A lone phenylalanine stands out among the mostly polar side chains of a helix in the YlqD protein of Halalkalibacter, the target here. That helix, together with a neighbouring loop and strands, forms the site for a two-helix minibinder of 63 residues. All structures and outcomes below are predictions about the interface, and none has been checked by experiment.

Target sequence: MKVIRSITVKYIVTEQKKAEIIAQFEQNLLQTKREIEQLTFQLHKALHDAAEHQHYRIKERFQKDLTIREDKLKNIAFQINQAESLTIGMEIEGEKVDSILEVEIGQPWSNLNQPAEIIVKDGIIQEIREGR

Starting binder: SEREEQFRKFLENLVEFFREQVREVLEKLEDGEIDEEEAEDAFRRIRAGFYQQLEAALKLFRS

Structure prediction before any mutation:
């Protein structure tokens, strides 16, 4: 009988891997800055188009949306700083992938619960760990 | 171990990062820039961000 077992992929931190992680966070940062620019433009347009008695409500709505993005900027900046401090050679957890395990009557139940890991360095499988 | 030391340092940086955000909110409250309701909303957002980053750190250093 076949069952699905989850395998954890782990990446060895290299200078290349750090650069890839940081580049992804930097793209997220740029996208968030663009959203702030779009919201700021929309706020100014909405104020110009609306009667003065509506301005407080309009400002309040847009300020909420802006605050969310400003908080996101702070969190992304923190993530970039933490990524820069990752130690070369350490393993970081990536995604999980599924594998097929064949099970038969008489096998130890513990065979189903053994963790499995694939260790990747710069796109190349370095090690496959089964159990420990 | 080196892994435990890295995790501990990451947590220390995380705690300091969110401590600074709390300090900023308290300063704004003292200066009258925000009221108590606005401060409470800011603390809720800080709390949510902290848990998010903590979960990411736990995943990163899971053995």
């Amino acid at each position: 009988m076949k069952v699905i077992r989850s395998i954890t992929v782990k990446y060895i931190v290299t200078e290349q891997k750090k650069a890839e992680i940081i580049a992804q966070f930097e793209q997220n940062l740029l996208q968030t800055k663009r959203e702030i620019e779009q919201l700021t433009f929309q706020l100014h347009k909405a104020l110009h188009d609306a009667a003065e008695h509506q301005h407080y409500r309009i400002k309040e709505r847009f300020q909420k949306d802006l605050t969310i993005r400003e908080d996101k900027l702070k969190n992304i900046a923190f993530q970039i700083n933490q990524a820069e401090s990752l130690t070369i050679g350490m393993e970081i957890e990536g995604e999980k992938v599924d594998s097929i395990l064949e099970v038969e009557i008489g096998q130890p139940w513990s065979n189903l619960n053994q963790p499995a890991e694939i260790i990747v360095k710069d796109g190349i499988i370095q090690e496959i760990r089964e159990g420990r | 171990s080196e892994r435990e030391e890295q995790f501990r340092k990451f947590l220390e940086n995380l705690v300091e990062f969110f401590r600074e955000q709390v300090r900023e909110v308290l300063e704004k409250l003292e200066d009258g820039e925000i009221d108590e309701e606005e401060a409470e909303d800011a603390f809720r957002r800080i709390r949510a961000g902290f848990y998010q980053q903590l979960e990411a750190a736990l995943k990163l250093f899971r053995s």

Substitutions are always in the binder. Each design is compared with the parent sequence, meaning the best one so far.

Problem: What do R3H in helix 1, Q53T in helix 2 and S63E at the tail do together?

Solution: They are predicted to be harmful. In the parent sequence, R3 hydrogen-bonds to the backbone of target E91, Q53 rests on target F78 and Q79, and S63 grazes target K10. The new design cannot be placed reliably, so no single substitution can be blamed.

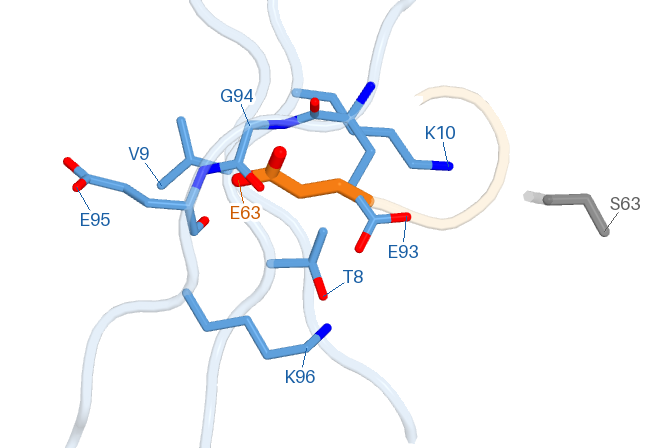
S63E laid onto the parent's pose near target K10, E93 and K96, with the old side chain gray, the new one orange and target residues blue. Throughout, dashed lines are the polar contacts of just the one model drawn; the text goes by what most predictions agree on, which may be fewer bonds.

Problem: How does Q53N, a shorter amide in helix 2, fare?

Solution: It is predicted to be harmless, with no gain, and is not kept. N53 stays against target F78 and trades contact with Q79 for a hydrogen bond to N75, apparently an even exchange.

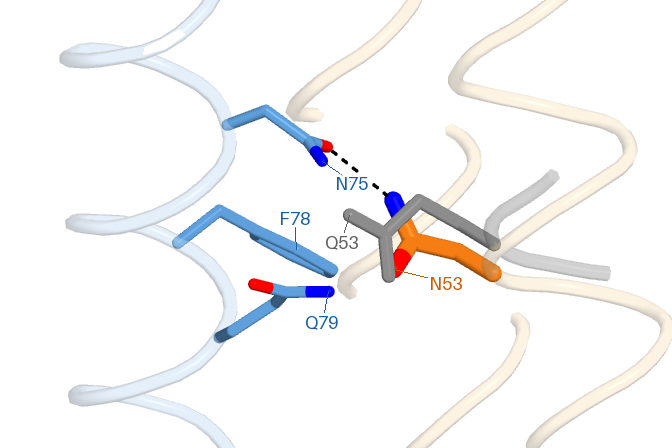
Q53N beside target N75, F78 and Q79.

Problem: What follows from Q6M and E16G in helix 1, with G49A in helix 2?

Solution: The trio is predicted to stabilize the complex and is carried forward. M6 gives up glutamine's hydrogen bond to target T87 but lies against L86, T87 and M90. Binder F10 gains a backbone hydrogen bond to target Q82 and contact with L86, while binder N13 reaches target F78. Position 16 has no lasting contact and position 49 only brushes target N75, before and after. This design does not separate their contributions.

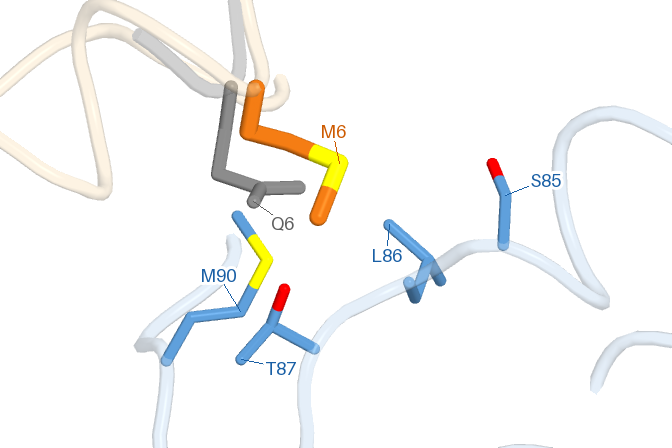
Q6M among target S85, L86, T87 and M90.

Problem: What happens with F10L in helix 1?

Solution: It is expected to hurt. Leucine keeps the contacts with target Q82 but misses L86, probably for lack of reach. Binder R3, F61 and R62 also lose their respective links to target E91, M90 and E93.

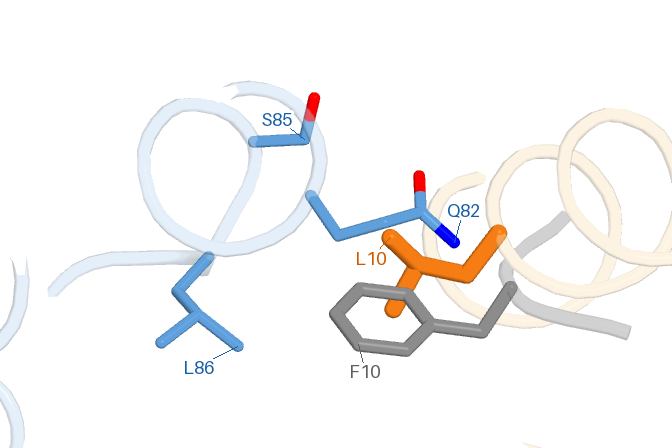
F10L near target Q82, S85 and L86.

Problem: What about F17L, further along helix 1?

Solution: This is predicted to destabilize the complex greatly. F17 lies across target K74, N75 and F78, whereas L17 has no steady partner and the binder sits differently. The ring seems to hold the binder in register on the target helix.

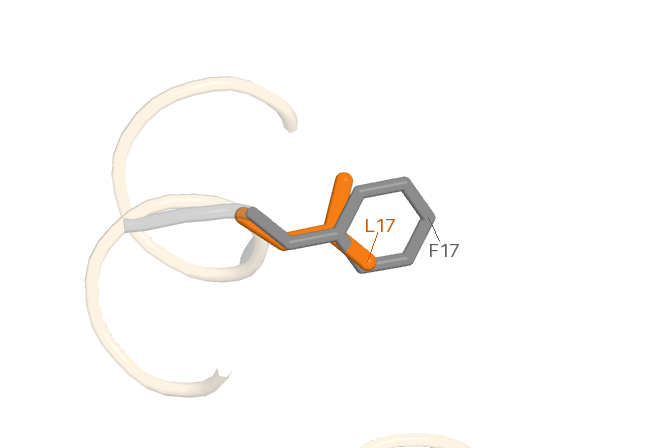
F17L with the old binder laid onto the new pose and no target residue near enough to draw.

Problem: How does the complex respond to L14Y in helix 1?

Solution: The substitution is predicted to be very harmful. L14 touches target F78, and tyrosine adds Q82. However, binder F10 loses its hydrogen bond to that same Q82, and binder R3 and R62 let go of target E91 and E93. The bulkier side chain may wedge the surfaces apart.

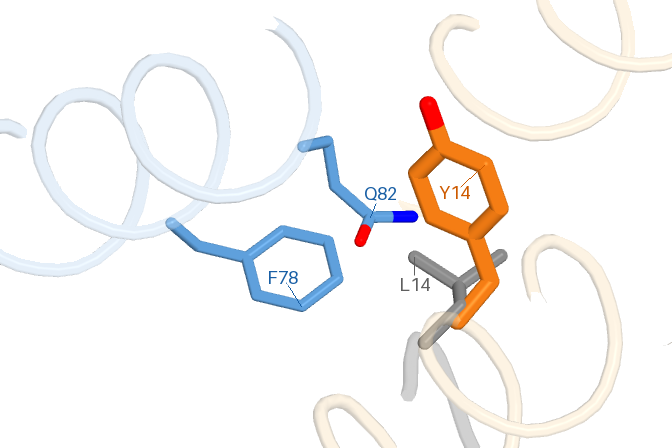
L14Y next to target F78 and Q82.

Problem: What comes of combining F17L and F18Y in helix 1 with Q53R in helix 2?

Solution: The combination is expected to hurt. Positions 17 and 53 both leave the patch around target F78, and the binder settles differently. Where F18 grazed target N75, Y18 hydrogen-bonds to the backbone of target I36 and leans on I36, T40 and L66. These new contacts apparently do not repay the lost ones.

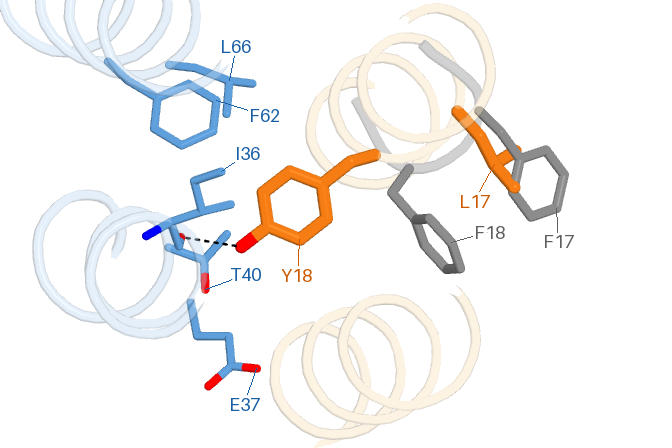
F18Y and F17L, with the old binder laid onto the new pose, and target I36, T40 and L66.

Problem: What is the effect of M6Y in helix 1, R45L in helix 2 and R62E in the tail?

Solution: They are predicted to be very harmful, and no reliable binding mode emerges. In the parent sequence, R45 and R62 form salt bridges with target D71 and E93. Leucine removes one charge, glutamate reverses the other, and tyrosine may crowd M6's place by target L86, T87 and M90. Any of these could contribute.

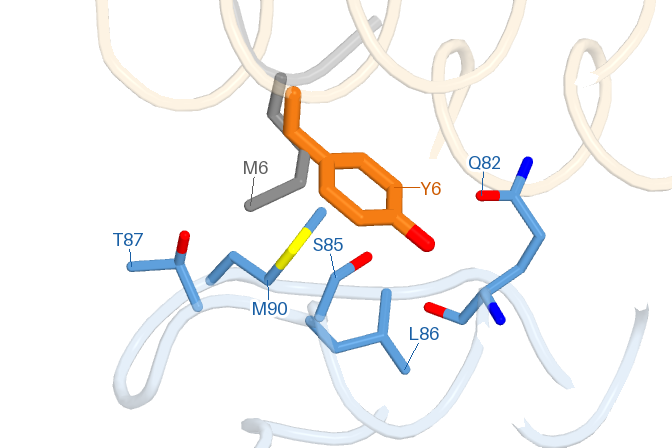
M6Y laid onto the parent's pose by target L86, T87 and M90.

Problem: Does S63K, at the binder's last residue, change anything?

Solution: It is predicted to make little difference and is not adopted. Serine and lysine alike only skim target K10, which suggests that this position contributes little.

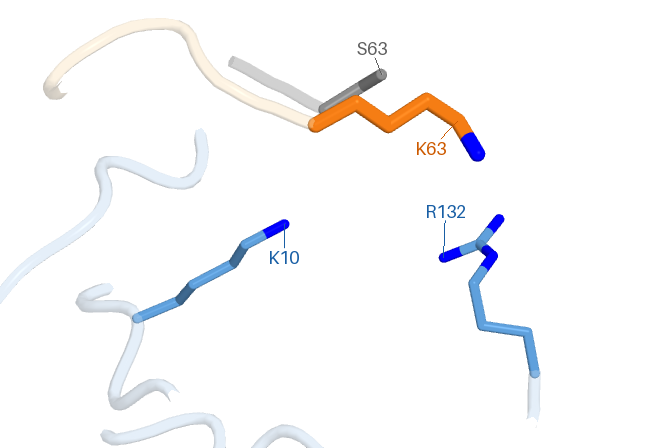
S63K with target K10 and R132.

Problem: What if M6Q restores the original residue in helix 1?

Solution: The reversal is predicted to be harmless, though the parent sequence keeps M6. Glutamine regains its hydrogen bond to target T87 and gives up L86 and M90. Either chemistry seems to serve, so the earlier gain cannot simply be credited to methionine.

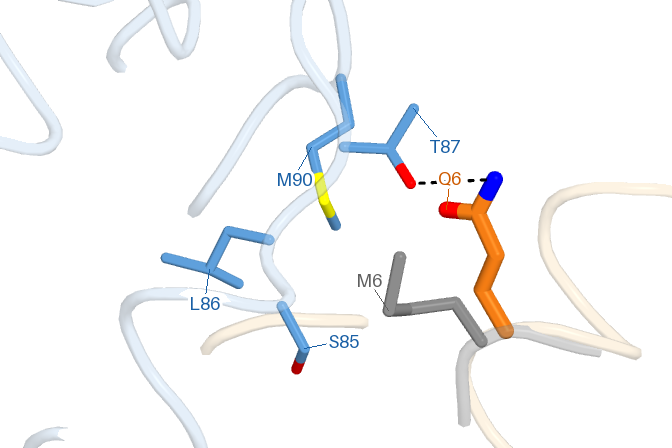
M6Q beside target L86, T87 and M90.

Problem: How does N13S in helix 1 fare?

Solution: It is predicted to destabilize the complex. N13 sits against target F78 and hydrogen-bonds to Q82, while serine, probably too short, hardly reaches either. Binder F10 also loses touch with target L86.

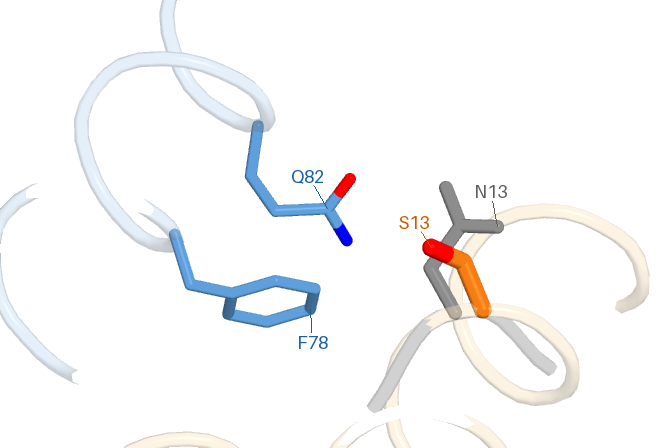
N13S facing target F78 and Q82.

Problem: What does E2L do at the start of helix 1?

Solution: It is expected neither to help nor to hurt, and is left behind. A glancing contact with target T87 disappears, as does binder M6's contact with target L86, at no evident cost.

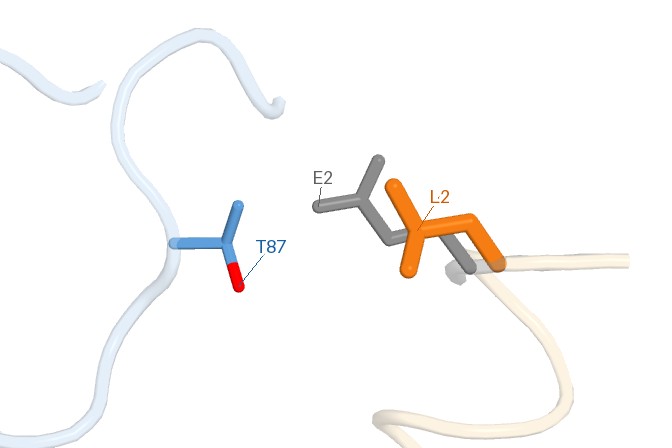
E2L near target T87.

Problem: What does L60M do near the end of helix 2?

Solution: It is predicted to be helpful and joins the parent sequence. Both side chains rest on target I92, and binder F10 loses its contact with target L86, so the contacts do not explain the gain.

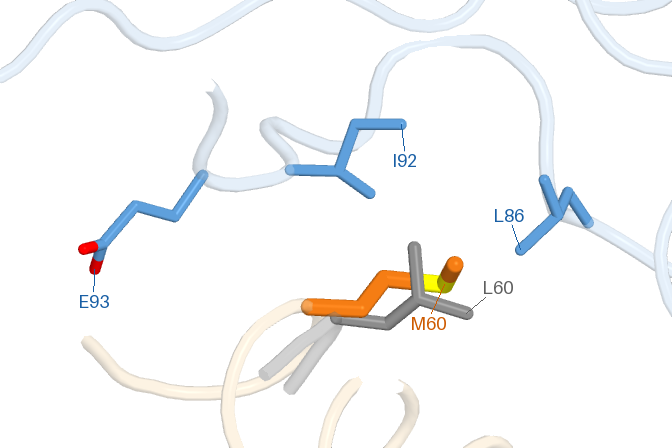
L60M with target L86, I92 and E93.

Problem: What results from F18P and E24A in helix 1, with Q53R in helix 2?

Solution: The set is expected to hurt badly, leaving no trustworthy placement. Alanine cannot keep E24's salt bridge to target K74, and arginine alters the side chain lying on target Q79. F18 only grazes target N75, but proline could disrupt the binder's helix. Their effects cannot be separated.

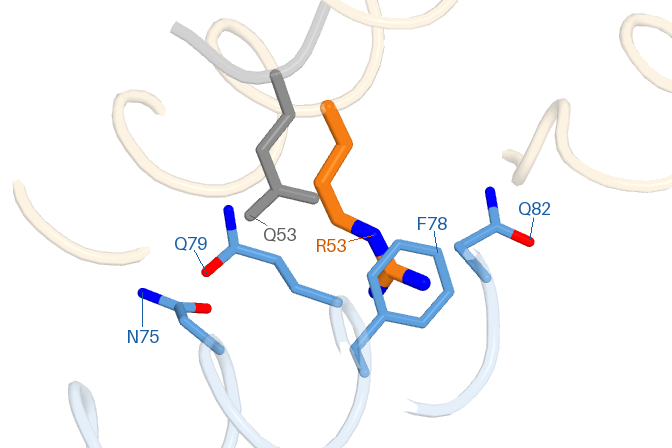
Q53R laid onto the parent's pose near target N75, F78, Q79 and Q82.

Problem: How do R3N and F10M in helix 1 combine with R47F in helix 2?

Solution: Together they are predicted to be harmful. Position 3 loses its bond to target E91 and just brushes M90, M10 retains the contacts with target Q82, and position 47 stays off the interface. Binder M60 gains target L86, but binder Q53 and F61 slip off target Q79 and M90.

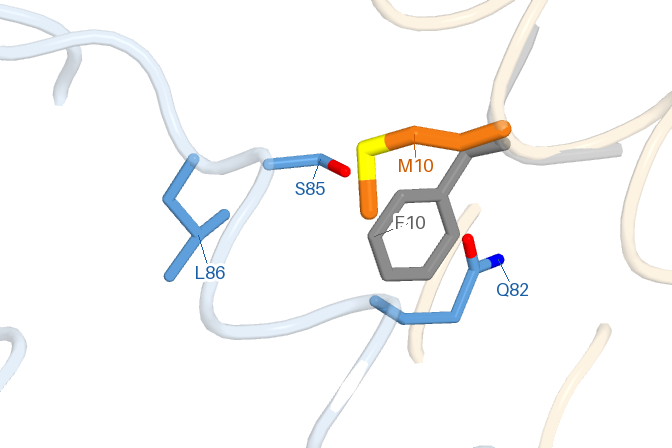
F10M by target Q82, S85 and L86.

Problem: What does R3N do alone?

Solution: It is predicted to stabilize the complex and is kept. Asparagine bonds to the backbone of target E91 as arginine did, and binder F61 now reaches target L86 and I92. The shorter side chain may let this end settle closer. The previous loss therefore probably involves F10M or R47F.

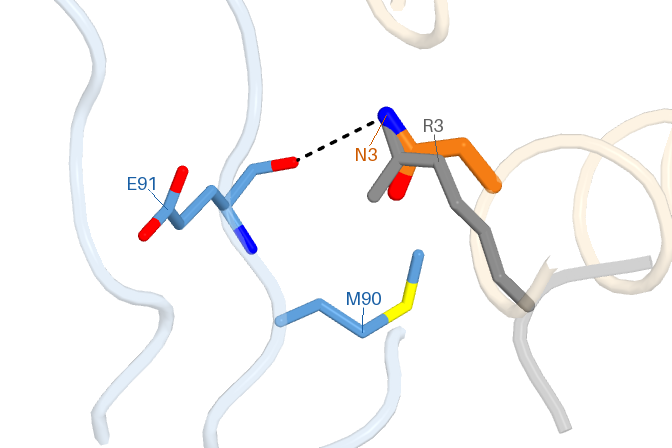
R3N beside target M90 and E91.

Problem: How does F10L fare in this parent sequence?

Solution: Here it is predicted to be very harmful. F10 lies against target Q82 and bonds to it through the backbone, whereas the leucine design finds no dependable pose. Leucine falls short in both backgrounds, suggesting that the ring's size or shape matters.

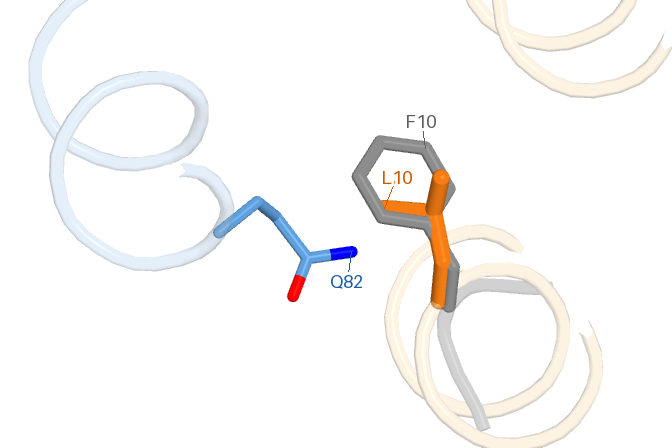
F10L laid onto the parent's pose at target Q82.

Problem: What happens with F61L at the end of helix 2?

Solution: A large destabilization is predicted. F61 covers the hydrophobic cluster of target L86, M90 and I92, but L61 meets target N81 in a shifted pose. Binder M60 loses target I92 and its backbone bond to E93, and binder R62 no longer rests on that glutamate. The ring probably anchors this whole end.

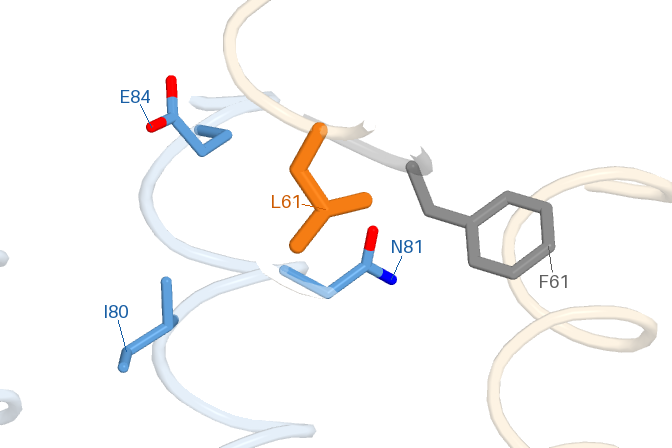
F61L, with the old binder laid onto the new pose, near target I80, N81 and E84.

Problem: What if F7L and F10L in helix 1 accompany F61L?

Solution: The design is expected to hurt severely and cannot be docked with confidence. F7 has no lasting target contact, but F10 meets target Q82 and F61 covers the hydrophobic cluster. Losing either of those rings is already unfavorable alone, so the effect of F7L remains unknown.

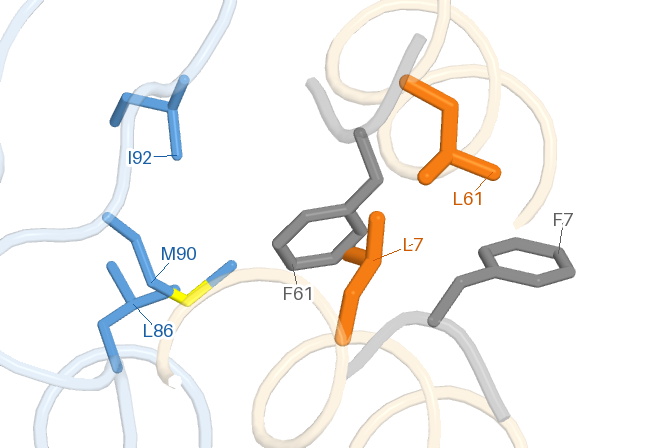
F61L and F7L laid onto the parent's pose, with target L86, M90 and I92.

The best design carries R3N, Q6M, E16G, G49A and L60M, and is predicted to form a far better complex than the start, with a confidently modelled interface.

Final sequence: SENEEMFRKFLENLVGFFREQVREVLEKLEDGEIDEEEAEDAFRRIRAAFYQQLEAALKMFRS

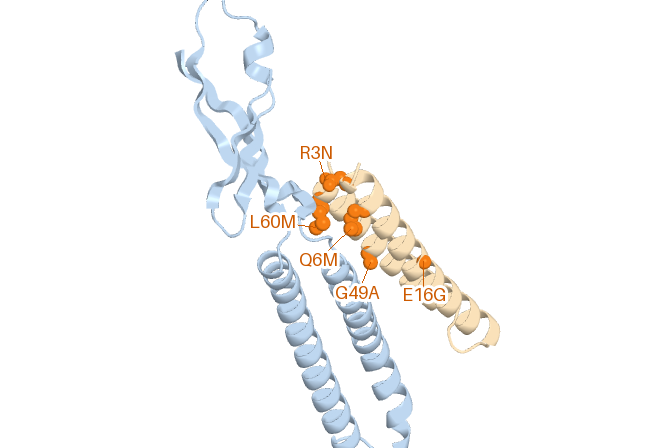
The whole final complex, with the target pale blue, the binder pale orange and side chains that differ from the start as orange spheres.

The predictions favor phenylalanine at three binder positions: F17 against target K74, N75 and F78, F10 against target Q82, and F61 over target L86, M90 and I92. Near target F78, they prefer a compact leucine at binder position 14 and, at 13, an amide that reaches target Q82. Along the target strand, they favor binder M60 on I92 and binder N3 bonding to the backbone of E91.

The favored design also pairs binder E24, R45 and R62 with the opposite charges of target K74, D71 and E93, although none of these is tested alone. Binder positions 2, 6, 53 and 63 each tolerate at least one alternative. The predictions argue against shrinking the three rings to leucine, enlarging position 14 to tyrosine or shortening position 13 to serine, and, less certainly, against breaking the salt bridges or putting proline in helix 1.